# Design review: a nanobody against a Microbacteriaceae nucleotidyltransferase domain-containing protein

The target is a nucleotidyltransferase domain-containing protein from Microbacteriaceae.

Target sequence: MSEVVFSTVHGSRLYGFAHEGSDHDVFVVTDSHSRRVKHTITPDGIDTTEIGIWRFLQLALSGSHQSVEAVFSPVKVWGPAGDRYRSLIAGIQVGGPEVFDKYERTIRKFCYGDYKKRRHAARLYVNLIQLRRRSSITPALDPELISFCDIVASTLSGDDLARELDVYKPKEASA

Starting nanobody, the first template: QVQLQESGGGLVQPGGSLRLSCAASGTLFQVHTMGWYRQAPGKERELVASIPPFGFEDYAESVEGRFTISRDNVKNTLYLQMNSLKPEDTAMYYCRDEHNRSWGQGTQVTVSS

Here is the predicted structure of the unmutated complex.
């Protein structure tokens, strides 16, 4: 049985979009060499994504937004293996052309969906700008950014939001 | 129909300051990336600064540390605070709605002794 490195809430409860009926999603990283991502529902009904530390790092450094969000989560709960990896995880920087392309593809996919998907596209756009400028993100949105995401989702078409990806590309963070 | 009206240009001595404004109408200003450009005599129009609706301003190297772009999404107004002005900042300054690719008429800034 692999020891837990850390866990964090994920999804709408991390970003600040949660409401009473929102899912309870938890991301769990274990001290394991397994490359599998396991999805289970715990006995108490919590939807859990479990991943080994090395696959997790691979996904985060390649721009999988769920893994990136977990890296930068402010509400990590460190497990028994946490001390082994805490400094490594705290020092991670995420960026580069592969990561930016991955985020852009994900944004373009979500921007043609329903309200919730377009709101996620707006959130991912904010995170992409953060990655370009500082090689990190702040997954938990402040109230002004939550409002921006809701305004975008309610007022911009998918094409309009996709156009924003093309019109603003700030300087990338220095190496 | 998008309308962008710049104001606040003028003549100023080196080391002085000016604040440019751009009033926007006919556009969803609060969700568009906006920019300031300038064009000096005999030169191509160049980007000076840009600002998405949620901050994260970006600046040309030639103005970084001296100029500050800002926006008021309630008043639909874009600003450029220009400090420590130099003769090489002399140009016509243009507001642009980057989403619509729409231009204002421009306001002249002249930095001279």

Structures and binding changes alike come from a computer model rather than the lab, so whether any of these designs really binds is unknown; residues are numbered sequentially along each chain.

## 1. E57T + R101G

Glu57 sits in the binder's CDR2, where its backbone hydrogen-bonds to the target's Arg133. Arg101, in CDR3, has no lasting contact with the target. The variant changes both, to threonine and glycine.

Predicted affinity annotation (E57T + R101G): decline from the template, which stays as it was.

The model gives no reliable placement for either new residue. One possible reason is that threonine removes a negative charge close to the positive Arg133, but the pair cannot show which substitution matters.

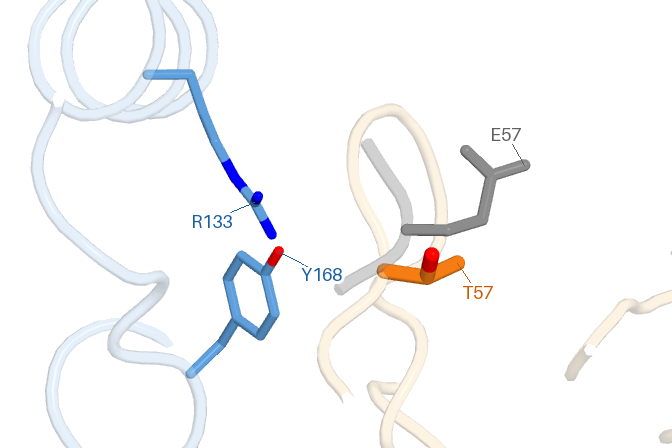
E57T in close-up, with the old side chain in gray, the new one in orange, and the target's Arg133 and Tyr168 in blue. These views use one predicted model apiece and draw its polar contacts as dashes; the text goes by what most predictions agree on, which may be fewer bonds.

## 2. F56L

Phe56, also in CDR2, lies against the target's Ile129 and Gln130, and its backbone hydrogen-bonds to Arg133 and Tyr168. This variant replaces its aromatic ring with leucine's smaller, branched chain.

Predicted affinity flag for F56L: UP, by a wide margin. The variant becomes the template.

Leu56 still covers Ile129 and Gln130 and keeps the backbone bond to Tyr168, though not the one to Arg133. Nearby, the binder's Asp58 gains a salt bridge with Lys171. Leucine probably suits this greasy patch because it stays hydrophobic with less bulk.

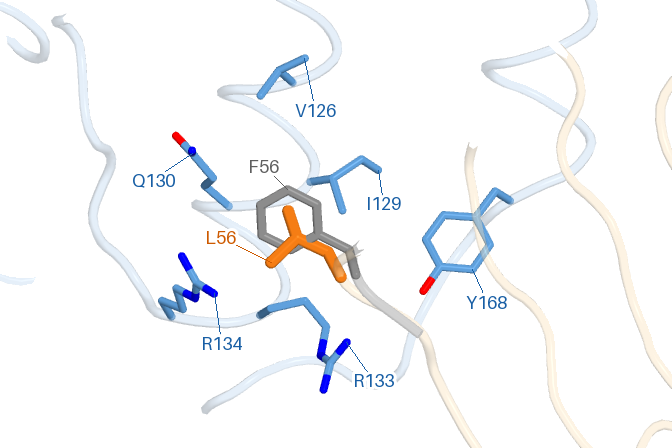
F56L in close-up, with the target's Val126, Ile129, Gln130, Arg133, Arg134 and Tyr168.

## 3. P53G + H99F

Pro53 in CDR2 rests on the target's Phe148. His99 in CDR3 packs against Asp160 and Arg163 and hydrogen-bonds to Glu164. Here they become glycine and phenylalanine.

Swap in P53G + H99F and the binder ends up, by prediction, much weaker than the template, which is kept.

Gly53 has no side chain to offer Phe148, and its contact disappears. Phe99 still packs on Asp160 and Arg163, adds Glu164, and makes a backbone hydrogen bond to Arg163. Its ring, however, cannot replace histidine's side-chain hydrogen bond, a likely cost beside charged residues. The two effects are not separated.

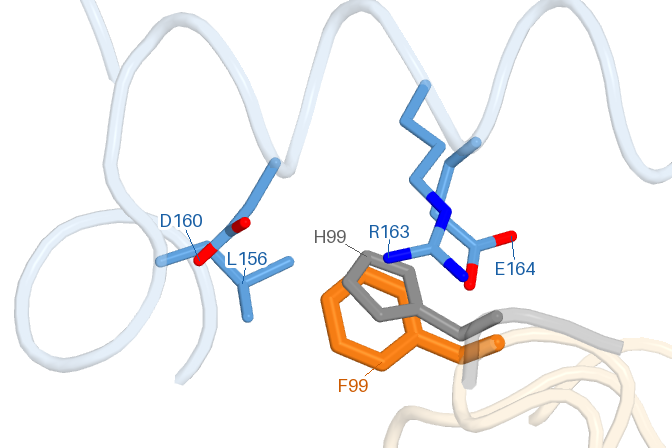
H99F in close-up, with the target's Leu156, Asp160, Arg163 and Glu164.

## 4. H32Y + I51V

His32 in CDR1 only grazes the target's Glu164, and Ile51 in CDR2 makes similarly slight contact with Tyr168. The variant puts tyrosine at 32 and valine, a slightly smaller residue, at 51.

Predicted affinity annotation (H32Y + I51V): improvement over the template. Both substitutions carry forward.

Tyr32 now packs on Leu156, while Val51 touches Tyr168 as lightly as before. The new aromatic contact with a hydrophobic residue may explain the gain, though I51V was not tested alone.

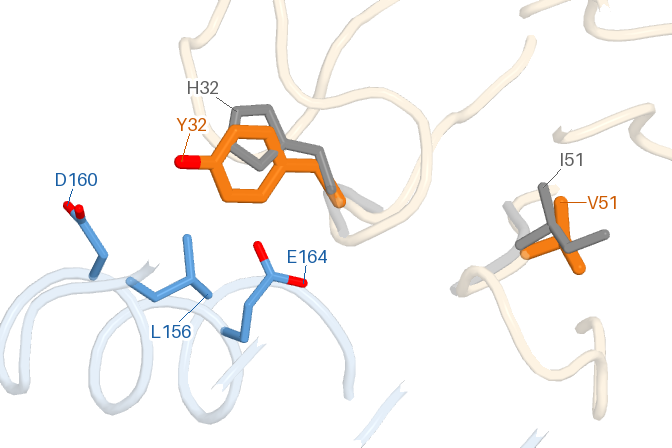
H32Y and I51V in close-up, with the target's Leu156, Asp160 and Glu164.

## 5. Y32F + F54V

Tyr32 packs on the target's Leu156. Phe54, in CDR2, sits among Tyr125, Val126, Ile129, Leu145 and Phe148. This variant removes tyrosine's hydroxyl and shrinks Phe54 to valine.

Predicted affinity flag for Y32F + F54V: DOWN, and steeply. The template is unchanged.

Phe32 keeps Leu156 and adds Glu164, but Val54 loses Tyr125 and Ile129. Elsewhere, Ser50 and Asp58 lose their contacts with Tyr168, while Pro52 gains Ile129 and His99 gains Glu164. Valine is probably too small to fill the space left by the phenylalanine ring.

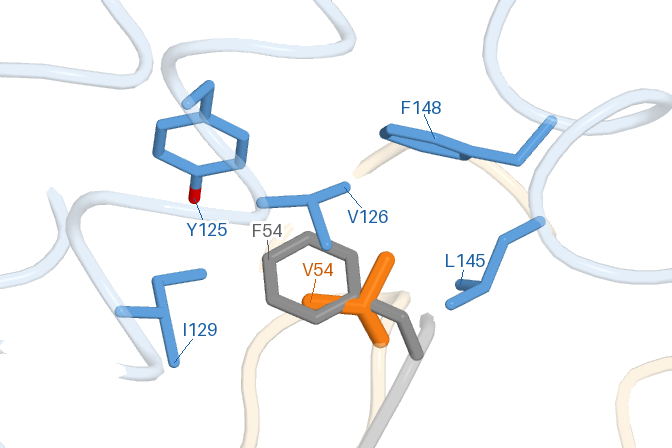
F54V in close-up, with the target's Tyr125, Val126, Ile129, Leu145 and Phe148.

## 6. V31A + F54M

Val31 in CDR1 packs on the target's Phe148, Ile151, Val152 and Leu156, next to the hydrophobic cluster that holds Phe54. The variant trims Val31 to alanine and gives position 54 methionine, which is long and hydrophobic but not aromatic.

Swap in V31A + F54M and the binder ends up far weaker than the template in the model's estimate; the template stays.

Ala31 reaches only Leu156. Met54 keeps Tyr125, Val126, Leu145 and Phe148 but loses Ile129, and His99 gains contact with Glu164. Less hydrophobic contact is the likely problem, with the blame shared between two positions.

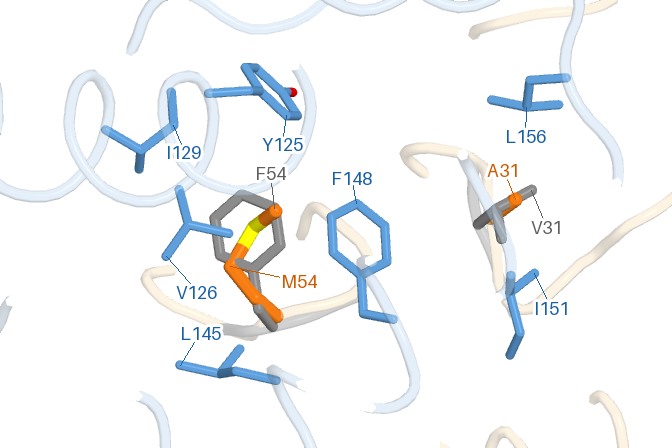
F54M and V31A in close-up, with the target's Tyr125, Val126, Ile129, Leu145, Phe148, Ile151 and Leu156.

## 7. V31S + L56I

Val31 has the same four hydrophobic neighbors as before. Leu56 packs on the target's Ile129, Gln130 and Arg133, with a backbone hydrogen bond to Tyr168. The variant makes position 31 small and polar, and swaps leucine for its isomer.

Predicted affinity annotation (V31S + L56I): large decline from the template, which is retained.

Ser31 keeps only Leu156, while Ile56 reproduces every listed contact of Leu56. The visible loss is therefore at 31, where a polar side chain suits hydrophobic neighbors poorly. A cost from isoleucine's different shape cannot be excluded.

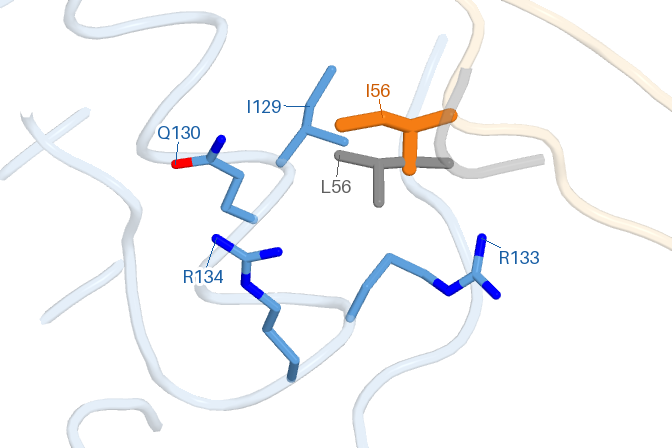
L56I in close-up, with the target's Ile129, Gln130, Arg133 and Arg134.

## 8. Y32A + S50A

Tyr32 packs on the target's Leu156, and Ser50 in CDR2 packs on Tyr168. Both become alanine.

Predicted affinity flag for Y32A + S50A: DOWN, by a large amount. The template stands.

Neither alanine is placed with confidence, so there are no new contacts to read. The loss of tyrosine's ring beside Leu156 may contribute, but the share due to Ser50 is unknown.

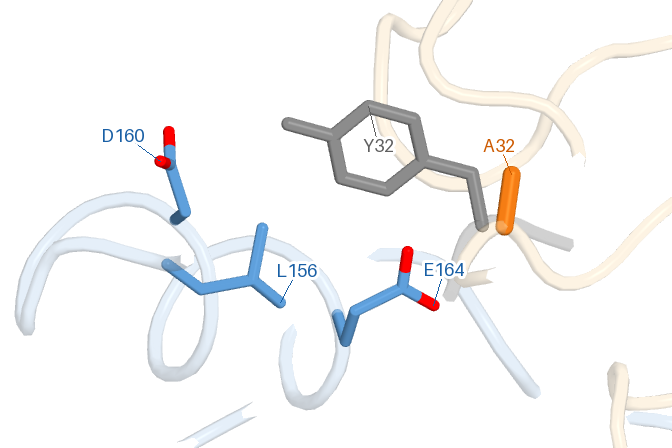
Y32A in close-up, with the target's Leu156, Asp160 and Glu164.

## 9. F54Q

Phe54 is changed alone this time. It still packs on the target's Tyr125, Val126, Ile129, Leu145 and Phe148, and glutamine replaces its ring with a polar amide.

Swap in F54Q and the binder ends up, on the computed ranking, much weaker than the template, which is kept.

The model cannot place Gln54 reliably. With no second substitution to share the blame, the predicted loss belongs to this position: a polar side chain is probably a poor match for so hydrophobic a setting.

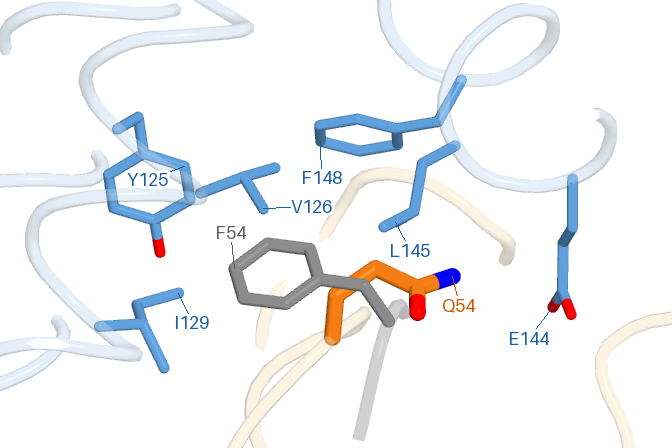
F54Q in close-up, with the target's Tyr125, Val126, Ile129, Glu144, Leu145 and Phe148.

## 10. Q30T

Gln30 in CDR1 lies at the edge of the interface, just brushing the target's Phe148 and Ile151. Threonine is shorter, though still polar.

Predicted affinity annotation (Q30T): no departure from the template, which remains in place.

Thr30 keeps a faint touch on Phe148 and loses the one on Ile151. Contacts this slight probably contribute little either way.

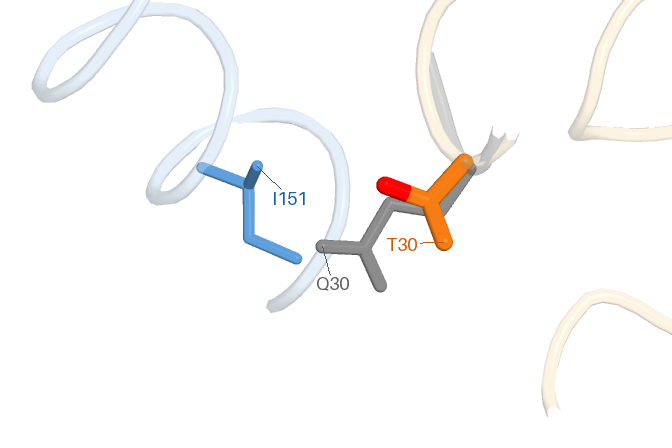
Q30T in close-up, with the target's Ile151.

## 11. Q30S + L56F

Gln30 brushes Phe148 and Ile151, as before. Leu56 packs on the target's Ile129, Gln130 and Arg133 and makes its backbone bond to Tyr168. The variant puts serine at 30 and returns the starting design's phenylalanine to 56.

Predicted affinity flag for Q30S + L56F: DOWN, again by a wide margin. Neither substitution is kept.

Ser30 has no lasting contact. Phe56 matches leucine's listed contacts, but Asp58 loses its salt bridge with Lys171 and its backbone hydrogen bond to Tyr168, and Val31 loses Val152. The bulkier ring may disturb its surroundings, which would fit the result of F56L.

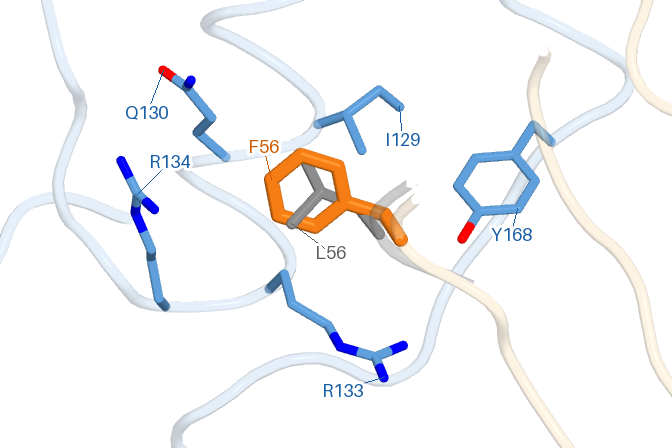
L56F in close-up, with the target's Ile129, Gln130, Arg133, Arg134 and Tyr168.

## 12. Q30S + T33A

Gln30 is again a marginal contact. Thr33 in CDR1 packs on the target's Tyr168 and hydrogen-bonds to Glu164 through both its backbone and its side chain. The variant pairs serine at 30 with alanine at 33.

Swap in Q30S + T33A and the binder ends up stronger than the template, by prediction. It becomes the new template.

Ala33 keeps Tyr168 and the backbone bond but loses the side-chain one. Ser30 still brushes Phe148 and Ile151. Ser50 gains a hydrogen bond to Tyr168, Asp58 packs on Arg133, and His99 packs on Glu164, whereas Val31 loses Phe148, Ile151 and Val152. With gains and losses this mixed, the contacts do not clearly explain the improvement.

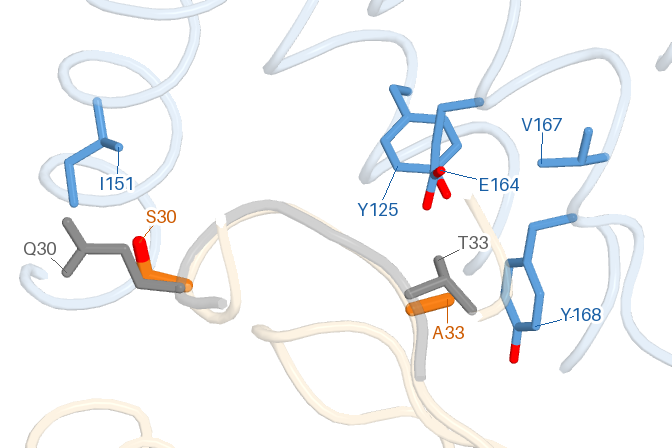
T33A and Q30S in close-up, with the target's Tyr125, Ile151, Glu164, Val167 and Tyr168.

## 13. P53G + D58Q

Pro53 packs on the target's Phe148. Asp58 in CDR2 packs on Arg133, Pro170 and Lys171, forms salt bridges with Arg133 and Lys171, and hydrogen-bonds through its side chain to the backbone of Lys171. The variant installs glycine and uncharged glutamine.

Predicted affinity annotation (P53G + D58Q): large decline from the template, which is unchanged.

Gly53 only grazes Phe148. Gln58 packs on Tyr168 and Pro170, without either salt bridge. Ser50 loses Tyr168 and Tyr59 loses its backbone bond to Lys171, despite new contacts from Leu56 to Tyr168 and Glu98 to Val167. Losing a negative charge between two positive residues is a likely cause, but P53G may add to it.

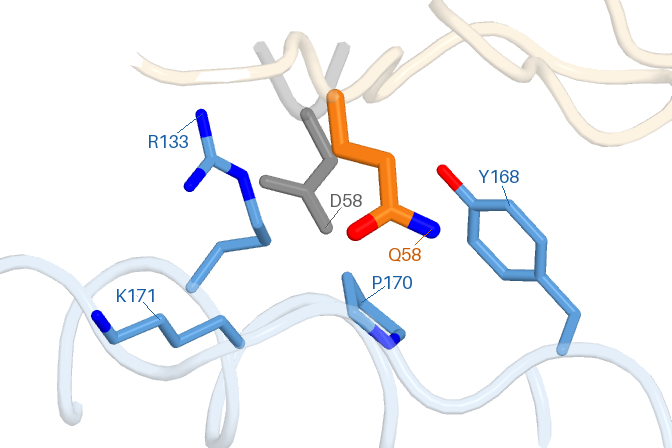
D58Q in close-up, with the target's Arg133, Tyr168, Pro170 and Lys171.

## 14. G55P + D58Q

Gly55 in CDR2 has no lasting contact with the target, and Asp58 has the charged contacts just described. Here glycine becomes the more rigid proline, again alongside D58Q.

Predicted affinity flag for G55P + D58Q: DOWN, far below the template, which holds.

Pro55 only skims Glu144, and Gln58 keeps Pro170 alone. Backbone bonds from Ala33 to Glu164 and from Tyr59 to Lys171 are lost, as is Ser50's bond to Tyr168. The missing charge at 58 is again a plausible reason, though proline's rigidity could also matter.

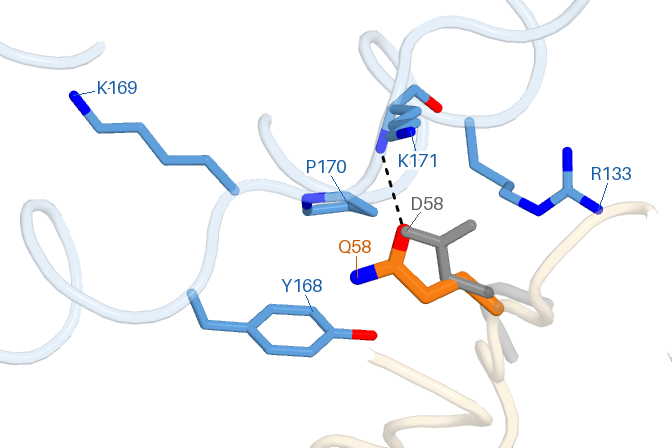
D58Q, here made alongside G55P, in close-up with the target's Arg133, Tyr168, Lys169, Pro170 and Lys171.

## 15. P53V + L56Y

Pro53 packs on the target's Phe148, and Leu56 on Ile129, Gln130 and Arg133. The variant offers valine at 53 and a large, partly polar aromatic residue at 56.

Swap in P53V + L56Y and the binder ends up much weaker than the template, according to the model. The template stays.

Neither new residue has a dependable position. Tyrosine's extra bulk may be unwelcome at 56, but the effect of valine is not separated from it.

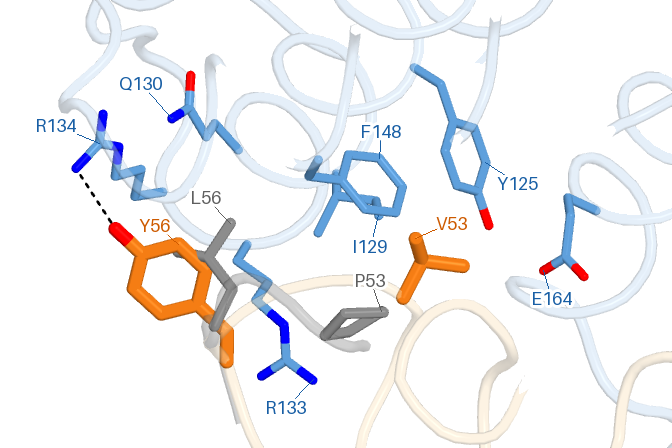
L56Y and P53V in close-up, with the target's Tyr125, Ile129, Gln130, Arg133, Arg134, Phe148 and Glu164.

## The final design

The best design overall is the Q30S + T33A variant, which also carries F56L, H32Y and I51V. It is predicted to bind far better than the starting nanobody.

Final sequence: QVQLQESGGGLVQPGGSLRLSCAASGTLFSVYAMGWYRQAPGKERELVASVPPFGLEDYAESVEGRFTISRDNVKNTLYLQMNSLKPEDTAMYYCRDEHNRSWGQGTQVTVSS

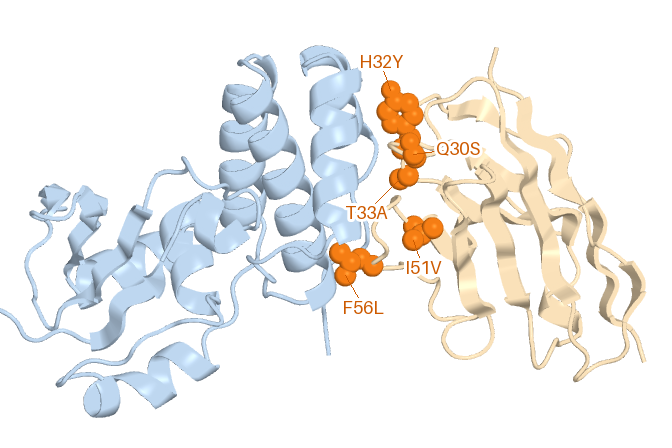
The whole final complex, with the target in pale blue, the binder in pale orange, and the side chains that differ from the start as orange spheres.

## What this target wants from a binder

The predictions favor a CDR2 that joins a hydrophobic anchor to a negative charge. Position 54 is the clearest case: keep phenylalanine among Tyr125, Val126, Ile129, Leu145 and Phe148. Glutamine alone is predicted to cost a great deal, and valine and methionine fall in pairs. At 56, leucine is favored; its gain over phenylalanine is isolated, while isoleucine, tyrosine and the return to phenylalanine all decline alongside other substitutions.

At 58, aspartate suits the positive Arg133 and Lys171, and both variants with glutamine drop sharply, each with a partner. Proline at 53 looks worth keeping against Phe148, though it too was only changed in pairs.

In CDR1, tyrosine at 32 is a good choice beside Leu156, and valine at 31 is safer than alanine or serine, both with shared evidence. Position 30 seems tolerant, and alanine at 33 is acceptable alongside serine at 30. In CDR3, histidine at 99 is the sensible default near Asp160, Arg163 and Glu164.

Above all, avoid a polar residue at 54, added bulk at 56 and the loss of negative charge at 58.